Designing a nanobody against an I42 family protease inhibitor

A phenylalanine on one of the target's strands offers a binder both an aromatic ring to rest against and a backbone to pair with. The target is a protease inhibitor I42 family protein from Desulfovibrionaceae, and the binder is a nanobody (VHH). All structures and binding effects here are computed, not measured.

Target sequence: MLFCNGCGMFGLGGPGDVVEQLGYGDKSARVTLEPGETLRLVVRDPGDGGYVFSGTVFDPKVLDLIKVYDEDPETAMLGDFGARHFIFRALRGGETDVVIKIERPGQTPEEYQRQPVTVE

Starting nanobody: QVQLQESGGGLVQPGGSLRLSCAASGTILSESSTGWYRQAPGKERELVASIFTNGLPAYAESVEGRFTISRDNVKNTLYLQMNSLKPEDTAMYYCRDTDTNSWGQGTQVTVSS

This is the structural model for those sequences.
């Protein structure tokens, strides 16, 4: 039986070629990536209700979190406390949700956003 | 030159706890993306938890709610608190400074019934 190393050579950016910035933190829309592609997940700061980001959960066999950085607030008109950018690289075929957790200090962390991701 | 030294592994029963430590020299952990990885026999090395310079942790789905990564900037030491341990957590655990691609030698965690 011949190998299938050429799988996924169709479409934009095969493995190791093009890093593509695809997405936002829309938790209702599934994002599909090919191995080697990049997802930029933009998550709005939960504001001044005493919540802070407390962690990110995902399947590391499917995605690699390669960078996290903050974006300053843009305007008060948007109620904007800034955003955090999570840069993922798709590793291999599979499915995972990326779950962003928040907490008030001393309380149980809770789900803030859930981004379903498929790598194929 | 970056040096990372893990400690705190051992044999523990299911449901038990362990705290791993990674002492670093030649790098400032608060200025690097760092994390814990593990490798079980016959498996690929996988991320367990990481912490970025801004202090945000990330966790593998399989350890969420049970493991906590933290960093002591005064001691320049990375920690992994492991609670509610399961047999499937059995692995060699490695500390990594991602920015320098430096690895420790590992510490064995064995969870057996």
């Amino acid at each position: 039986m011949l190998f299938c190393n050429g799988c996924g050579m169709f479409g934009l950016g095969g493995p190791g070629d093009v890093v593509e910035q695809l997405g936002y933190g829309d938790k209702s829309a599934r994002v599909t990536l090919e191995p080697g592609e990049t997802l930029r997940l933009v998550v709005r700061d939960p504001g001044d209700g005493g919540y802070v980001f407390s962690g990110t959960v995902f399947d590391p066999k499917v995605l690699d979190l390669i960078k996290v950085y903050d974006e300053d607030p843009e305007t008060a008109m948007l109620g904007d406390f800034g955003a955090r950018h999570f840069i993922f690289r798709a590793l291999r075929g599979g499915e995972t949700d990326v779950v962003i957790k928040i907490e008030r200090p001393g309380q149980t962390p809770e789900e803030y956003q859930r981004q379903p991701v498929t790598v194929e | 030159q970056v040096q990372l030294q893990e400690s705190g592994g051992g044999l523990v029963q299911p449901g038990g706890s362990l705290r791993l430590s990674c002492a670093a020299s030649g790098t400032i952990l608060s200025e690097s993306s760092t994390g814990w990885y593990r490798q079980a026999p016959g498996k690929e090395r996988e991320l367990v938890a990481s912490i970025f310079t801004n202090g945000l942790p990330a966790y593998a789905e399989s350890v969420e709610g049970r493991f906590t990564i933290s960093r002591d900037n005064v001691k320049n030491t990375l920690y992994l608190q492991m609670n509610s341990l399961k047999p499937e957590d059995t692995a060699m655990y490695y500390c990594r400074d991602t920015d320098t691609n430096s690895w420790g030698q590992g510490t064995q965690v064995t969870v057996s019934s």

Numbering runs sequentially along each chain and follows no antibody scheme. That phenylalanine is target Phe58. In the starting model, binder Pro57, Tyr59 and Glu61 form backbone hydrogen bonds along the stretch from target Thr56 to Phe58, while binder Phe52 and Leu56, in CDR2, cover nonpolar surface nearby. Each mutant is compared with the parent sequence, meaning the best design so far, which carries forward unless replaced.

Mutant 1. F52L with P57E gives a large predicted loss. In the parent sequence, binder Phe52 lies against target Leu65, Lys67 and Val68, and binder Pro57 against target Ser54 and Gly55. The mutant cannot be placed reliably. Losing an aromatic face or a rigid proline could each be responsible.

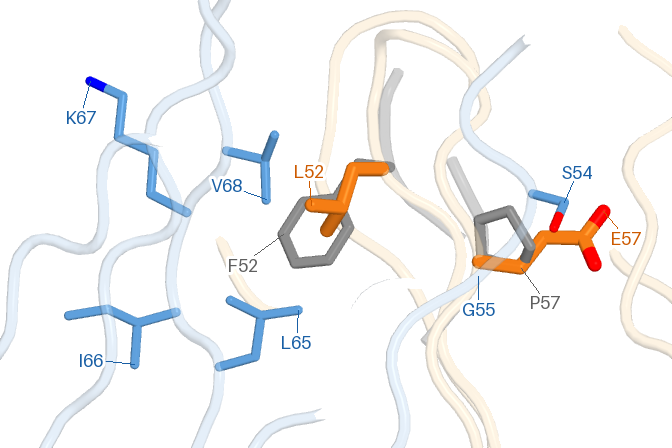
F52L and P57E near target Ser54, Gly55 and Leu65 to Val68, with old side chains gray, new ones orange and target residues blue. In every panel, a dashed line is a polar contact in that particular model; the text counts only contacts that most of the models share.

Mutant 2. E31L and L56F make the modelled interaction much stronger, and this becomes the parent sequence. Binder Leu56 touched target Phe53, Val68 and Phe86; Phe56 keeps these and adds target Ser54, Gly55 and Thr56. Binder position 31, in CDR1, has no persistent contact before or after. The broader ring probably fills the patch better, although neither substitution is tested alone.

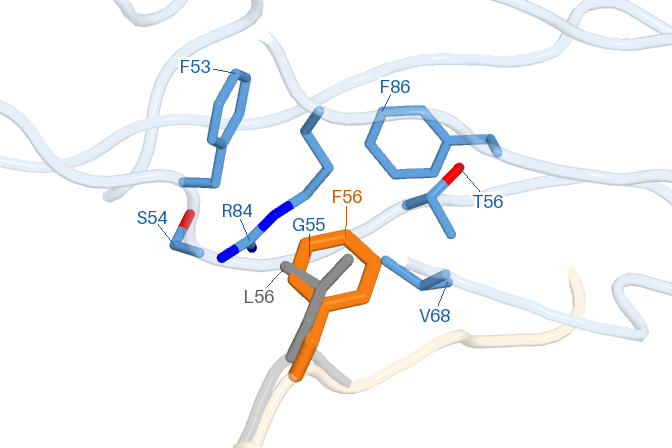
L56F among target Phe53 to Thr56, Val68 and Phe86.

Mutant 3. With F52Y and F56L, the predicted loss is large. No dependable pose emerges. Returning binder position 56 to leucine presumably gives up the ring's wider reach, while Tyr52 brings a hydroxyl toward the largely nonpolar surface around target Leu65 and Val68.

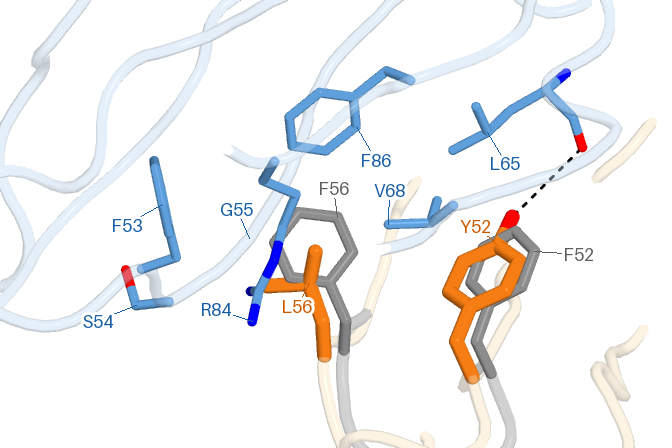
F52Y and F56L beside target Phe53, Leu65, Val68 and Phe86.

Mutant 4. F56K plus Y59H leaves the modelled interaction much weaker. The binding geometry becomes uncertain. Lysine would put a charge where the binder's ring met target Phe53 and Phe86, a likely cost, though histidine at binder position 59 may contribute too.

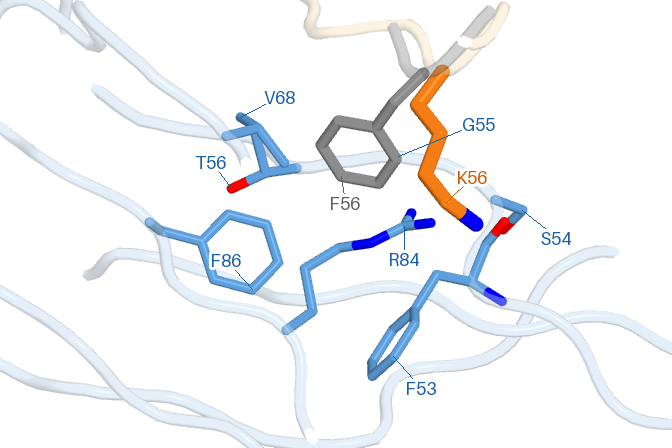
F56K, laid onto the parent's pose, near target Phe53, Val68 and Phe86.

Mutant 5. Combining F52W and P57G produces a large predicted loss. Binder Trp52 keeps the old ring's partners. Binder Gly57 adds a backbone hydrogen bond to target Ser54 but lacks proline's packing. Elsewhere, binder Phe56 loses target Val68, and binder Ala58 loses target Phe58, suggesting that extra bulk or flexibility disturbs the neighbours.

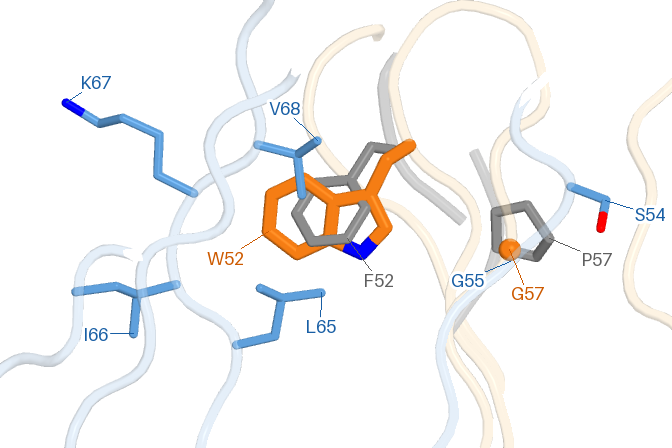
F52W and P57G with target Ser54, Gly55 and Leu65 to Val68.

Mutant 6. A58S and Y59L weaken the modelled interaction sharply. Binder Ser58 still touches target Phe58 and adds a hydrogen bond to target Thr56, while binder Leu59 keeps tyrosine's backbone bonds. These contacts do not explain the loss.

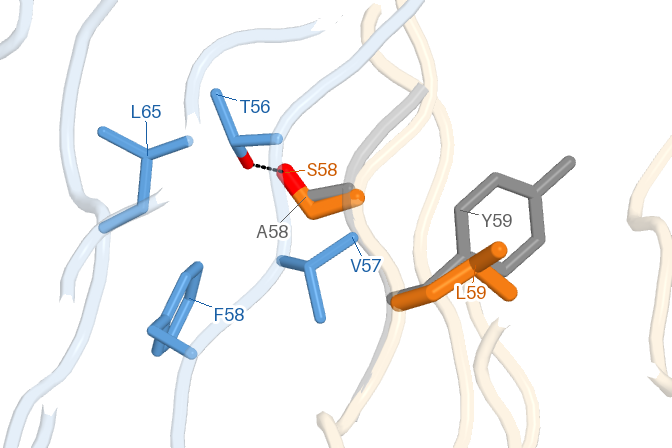
A58S and Y59L alongside target Thr56, Val57 and Phe58.

Mutant 7. For N54S with Y59W, the result is a predicted loss. Binder Asn54 only grazed target Arg84, and serine has no lasting contact. Binder Trp59 retains the backbone bonds and also reaches target Gly55. An added contact, then, does not guarantee improvement.

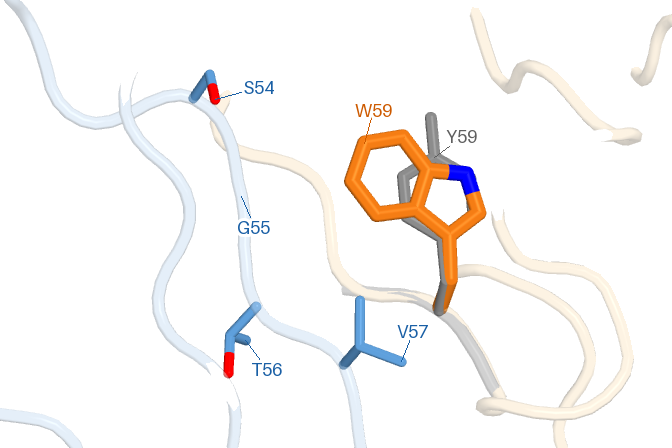
Y59W next to target Ser54 to Val57.

Mutant 8. F56L and P57I bring a large predicted loss. The model finds no trustworthy pose. Both original binder residues rested on target Ser54 and Gly55, so removing the aromatic ring and the proline together plausibly loosens the fit along this strand.

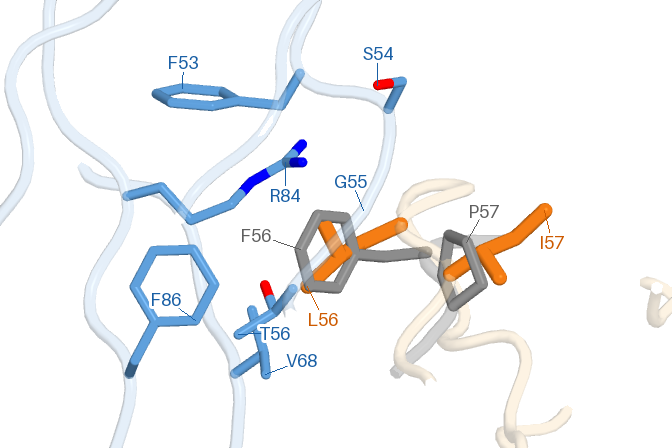
F56L and P57I near target Phe53 to Thr56, Val68 and Phe86.

Mutant 9. After F56W and Y59E, the modelled interaction is far weaker. Placement is too uncertain to assign new contacts. Tryptophan may be too bulky for the patch around target Phe53 and Phe86, and glutamate puts a charge beside the paired backbones.

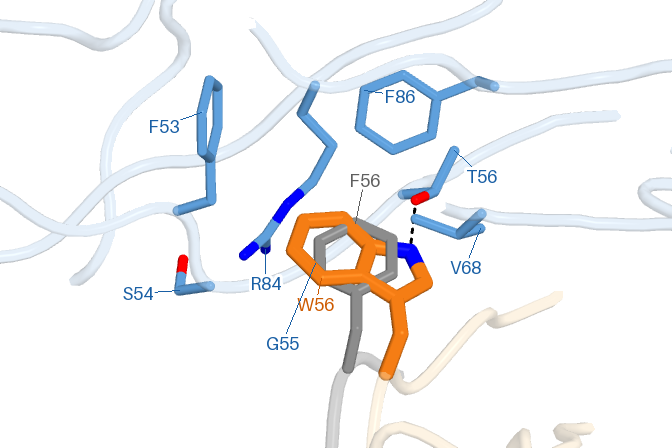
F56W among target Phe53 to Thr56, Val68 and Phe86.

Mutant 10. N54S paired with Y59N gives a large predicted loss. No convincing pose remains. Mutant 7 differs only at binder position 59, so asparagine fares worse there than tryptophan. Its lower preference for strand conformations may undermine the pairing with target Thr56 and Phe58.

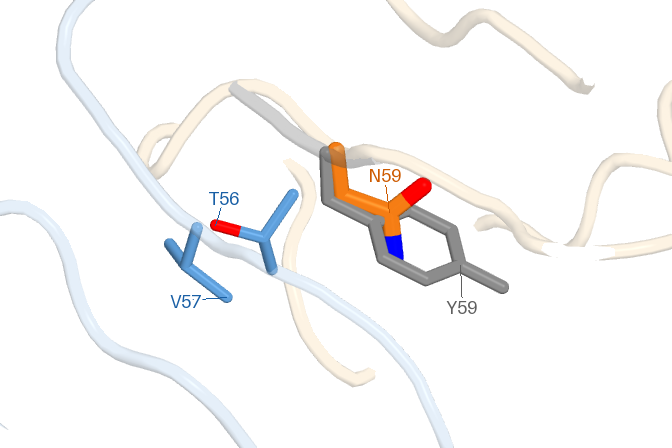
Y59N beside target Thr56 and Val57.

Mutant 11. S32D and S33D give a predicted gain, and both join the parent sequence. Neither CDR1 position holds a steady contact with the target, as serine or as aspartate, so contacts offer no explanation. An effect on loop shape or longer-range electrostatics is possible.

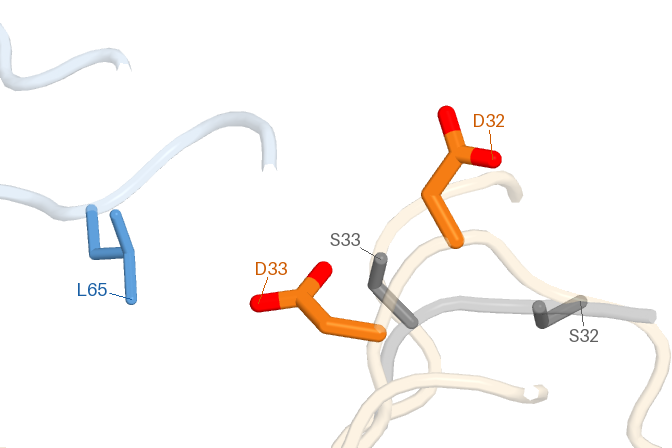
S32D and S33D near target Leu65, with the old binder laid onto the new pose.

Mutant 12. With F52L and A58S, the modelled interaction gets weaker. Binder Leu52 keeps phenylalanine's partners, and Ser58 again hydrogen-bonds to target Thr56. Binder Glu61, however, loses its backbone bond to target Phe58 and no longer sits close to target Asp59. The broken pairing may outweigh any relief from separating like charges.

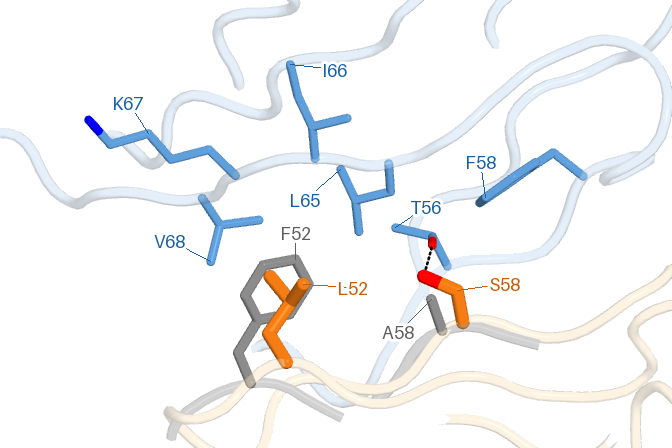
F52L and A58S with target Thr56, Phe58 and Leu65 to Val68.

Mutant 13. A58P and Y59M lead to a large predicted loss. The binder has no reliable placement. Its Ala58 rested on target Phe58, midway along the paired segment, where proline's constrained backbone could distort the strand. Methionine's share cannot be separated out.

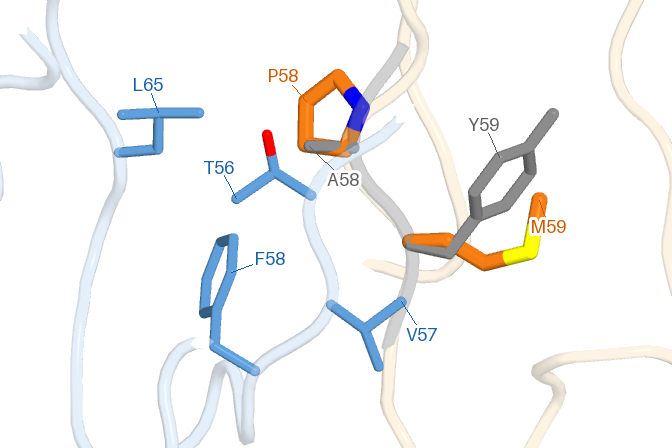
A58P and Y59M near target Thr56 to Phe58 and Leu65.

Mutant 14. Introducing A58V and Y59S greatly weakens the modelled interaction. Binder Val58 touches target Thr56 as well as Phe58, and binder Ser59 preserves the backbone bonds, so the contacts reveal no cause. Crowding by valine and removal of the tyrosine ring are both candidates.

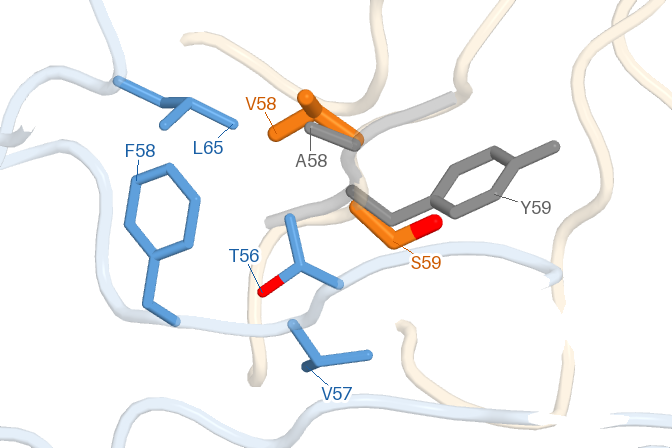
A58V and Y59S alongside target Thr56 to Phe58 and Leu65.

Mutant 15. D33R with Y59R yields a predicted loss. Unlike the aspartate, binder Arg33 reaches the target, forming a salt bridge with its Asp64 and a hydrogen bond to its Leu65 backbone. Binder Arg59 keeps the strand pairing. The new bonds apparently fail to repay the removal of aspartate, tyrosine or both.

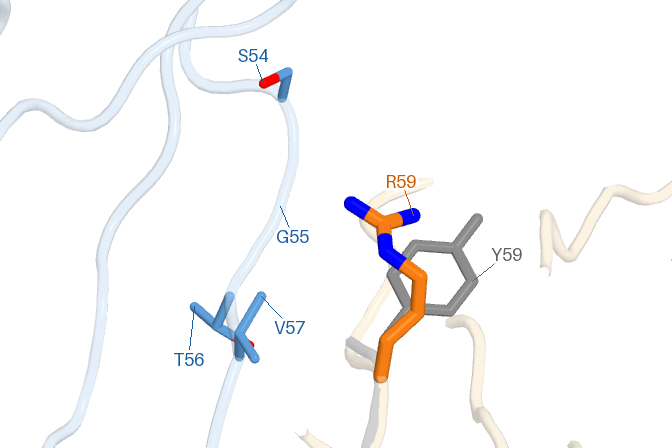
Y59R next to target Ser54 to Val57.

Mutant 16. F56Y and A58P make the modelled interaction much weaker. As in mutant 13, which shares the proline, the pose is unresolved. Proline may again disrupt the strand, so the cost of adding a hydroxyl to the binder's ring near target Phe86 stays unknown.

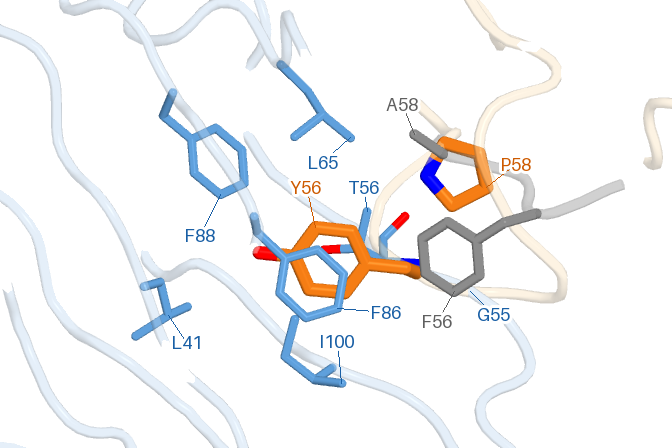
F56Y and A58P, laid onto the parent's pose, near target Gly55, Thr56, Leu65 and Phe86.

Mutant 17. F56P together with A58G causes a large predicted loss. No credible pose is found. The binder gives up both the ring that covered target Phe53 and Phe86 and the methyl group that met target Phe58, and either substitution could also reshape its backbone.

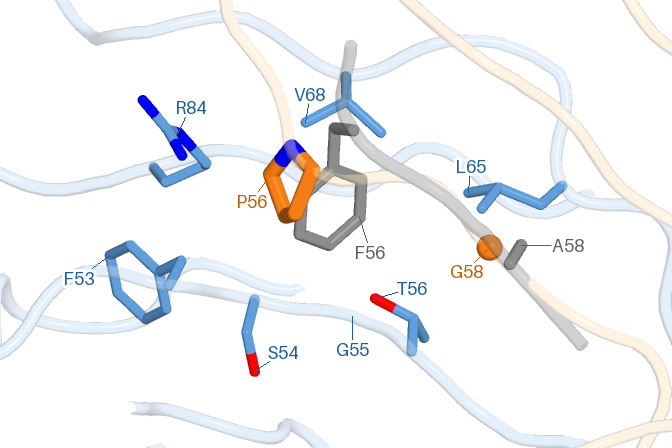
F56P and A58G near target Phe53 to Thr56, Leu65 and Val68.

The best design is mutant 11, carrying E31L, S32D, S33D and L56F. It shows a large predicted gain over the start, and its interface is modelled with moderate confidence.

Final nanobody: QVQLQESGGGLVQPGGSLRLSCAASGTILSLDDTGWYRQAPGKERELVASIFTNGFPAYAESVEGRFTISRDNVKNTLYLQMNSLKPEDTAMYYCRDTDTNSWGQGTQVTVSS

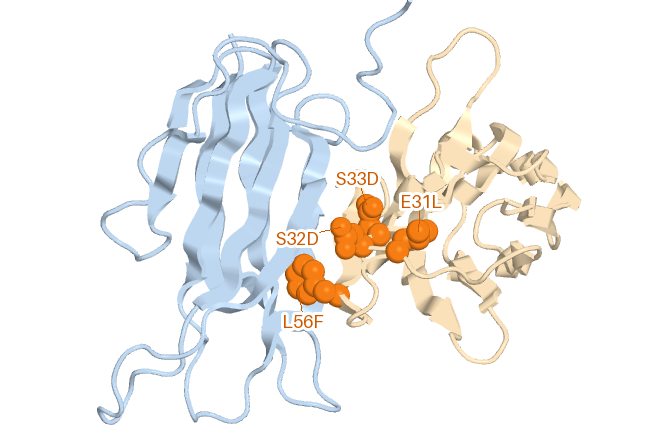
The final complex, with the target pale blue, the binder pale orange and side chains that differ from the start as orange spheres.

The predictions favor a binder that pairs its backbone with target Thr56 and Phe58 and covers the adjoining nonpolar surface. In CDR2, that means phenylalanine at 56 against target Phe53, Val68 and Phe86, and phenylalanine at 52 against target Leu65, Lys67 and Val68. The binder's paired segment does best with rigid Pro57, small Ala58 and aromatic Tyr59.

The framework supplies contacts that no mutant tests directly. Binder Leu47 and Ala60 rest on target Pro60, while binder Glu44, Glu46 and Glu64 form salt bridges with target Arg92, Lys61 and Lys101, respectively. In CDR1, the aspartate pair at 32 and 33 is favored despite making no steady contact.

The models argue against charge or a change of size at binder position 56, replacing Phe52, Pro57 or Ala58, and trading away Tyr59 even when its backbone bonds survive. Because the substitutions come in pairs, these individual preferences remain inferences. Across the series, predicted binding is better served by preserving close packing and backbone pairing than by adding side-chain hydrogen bonds.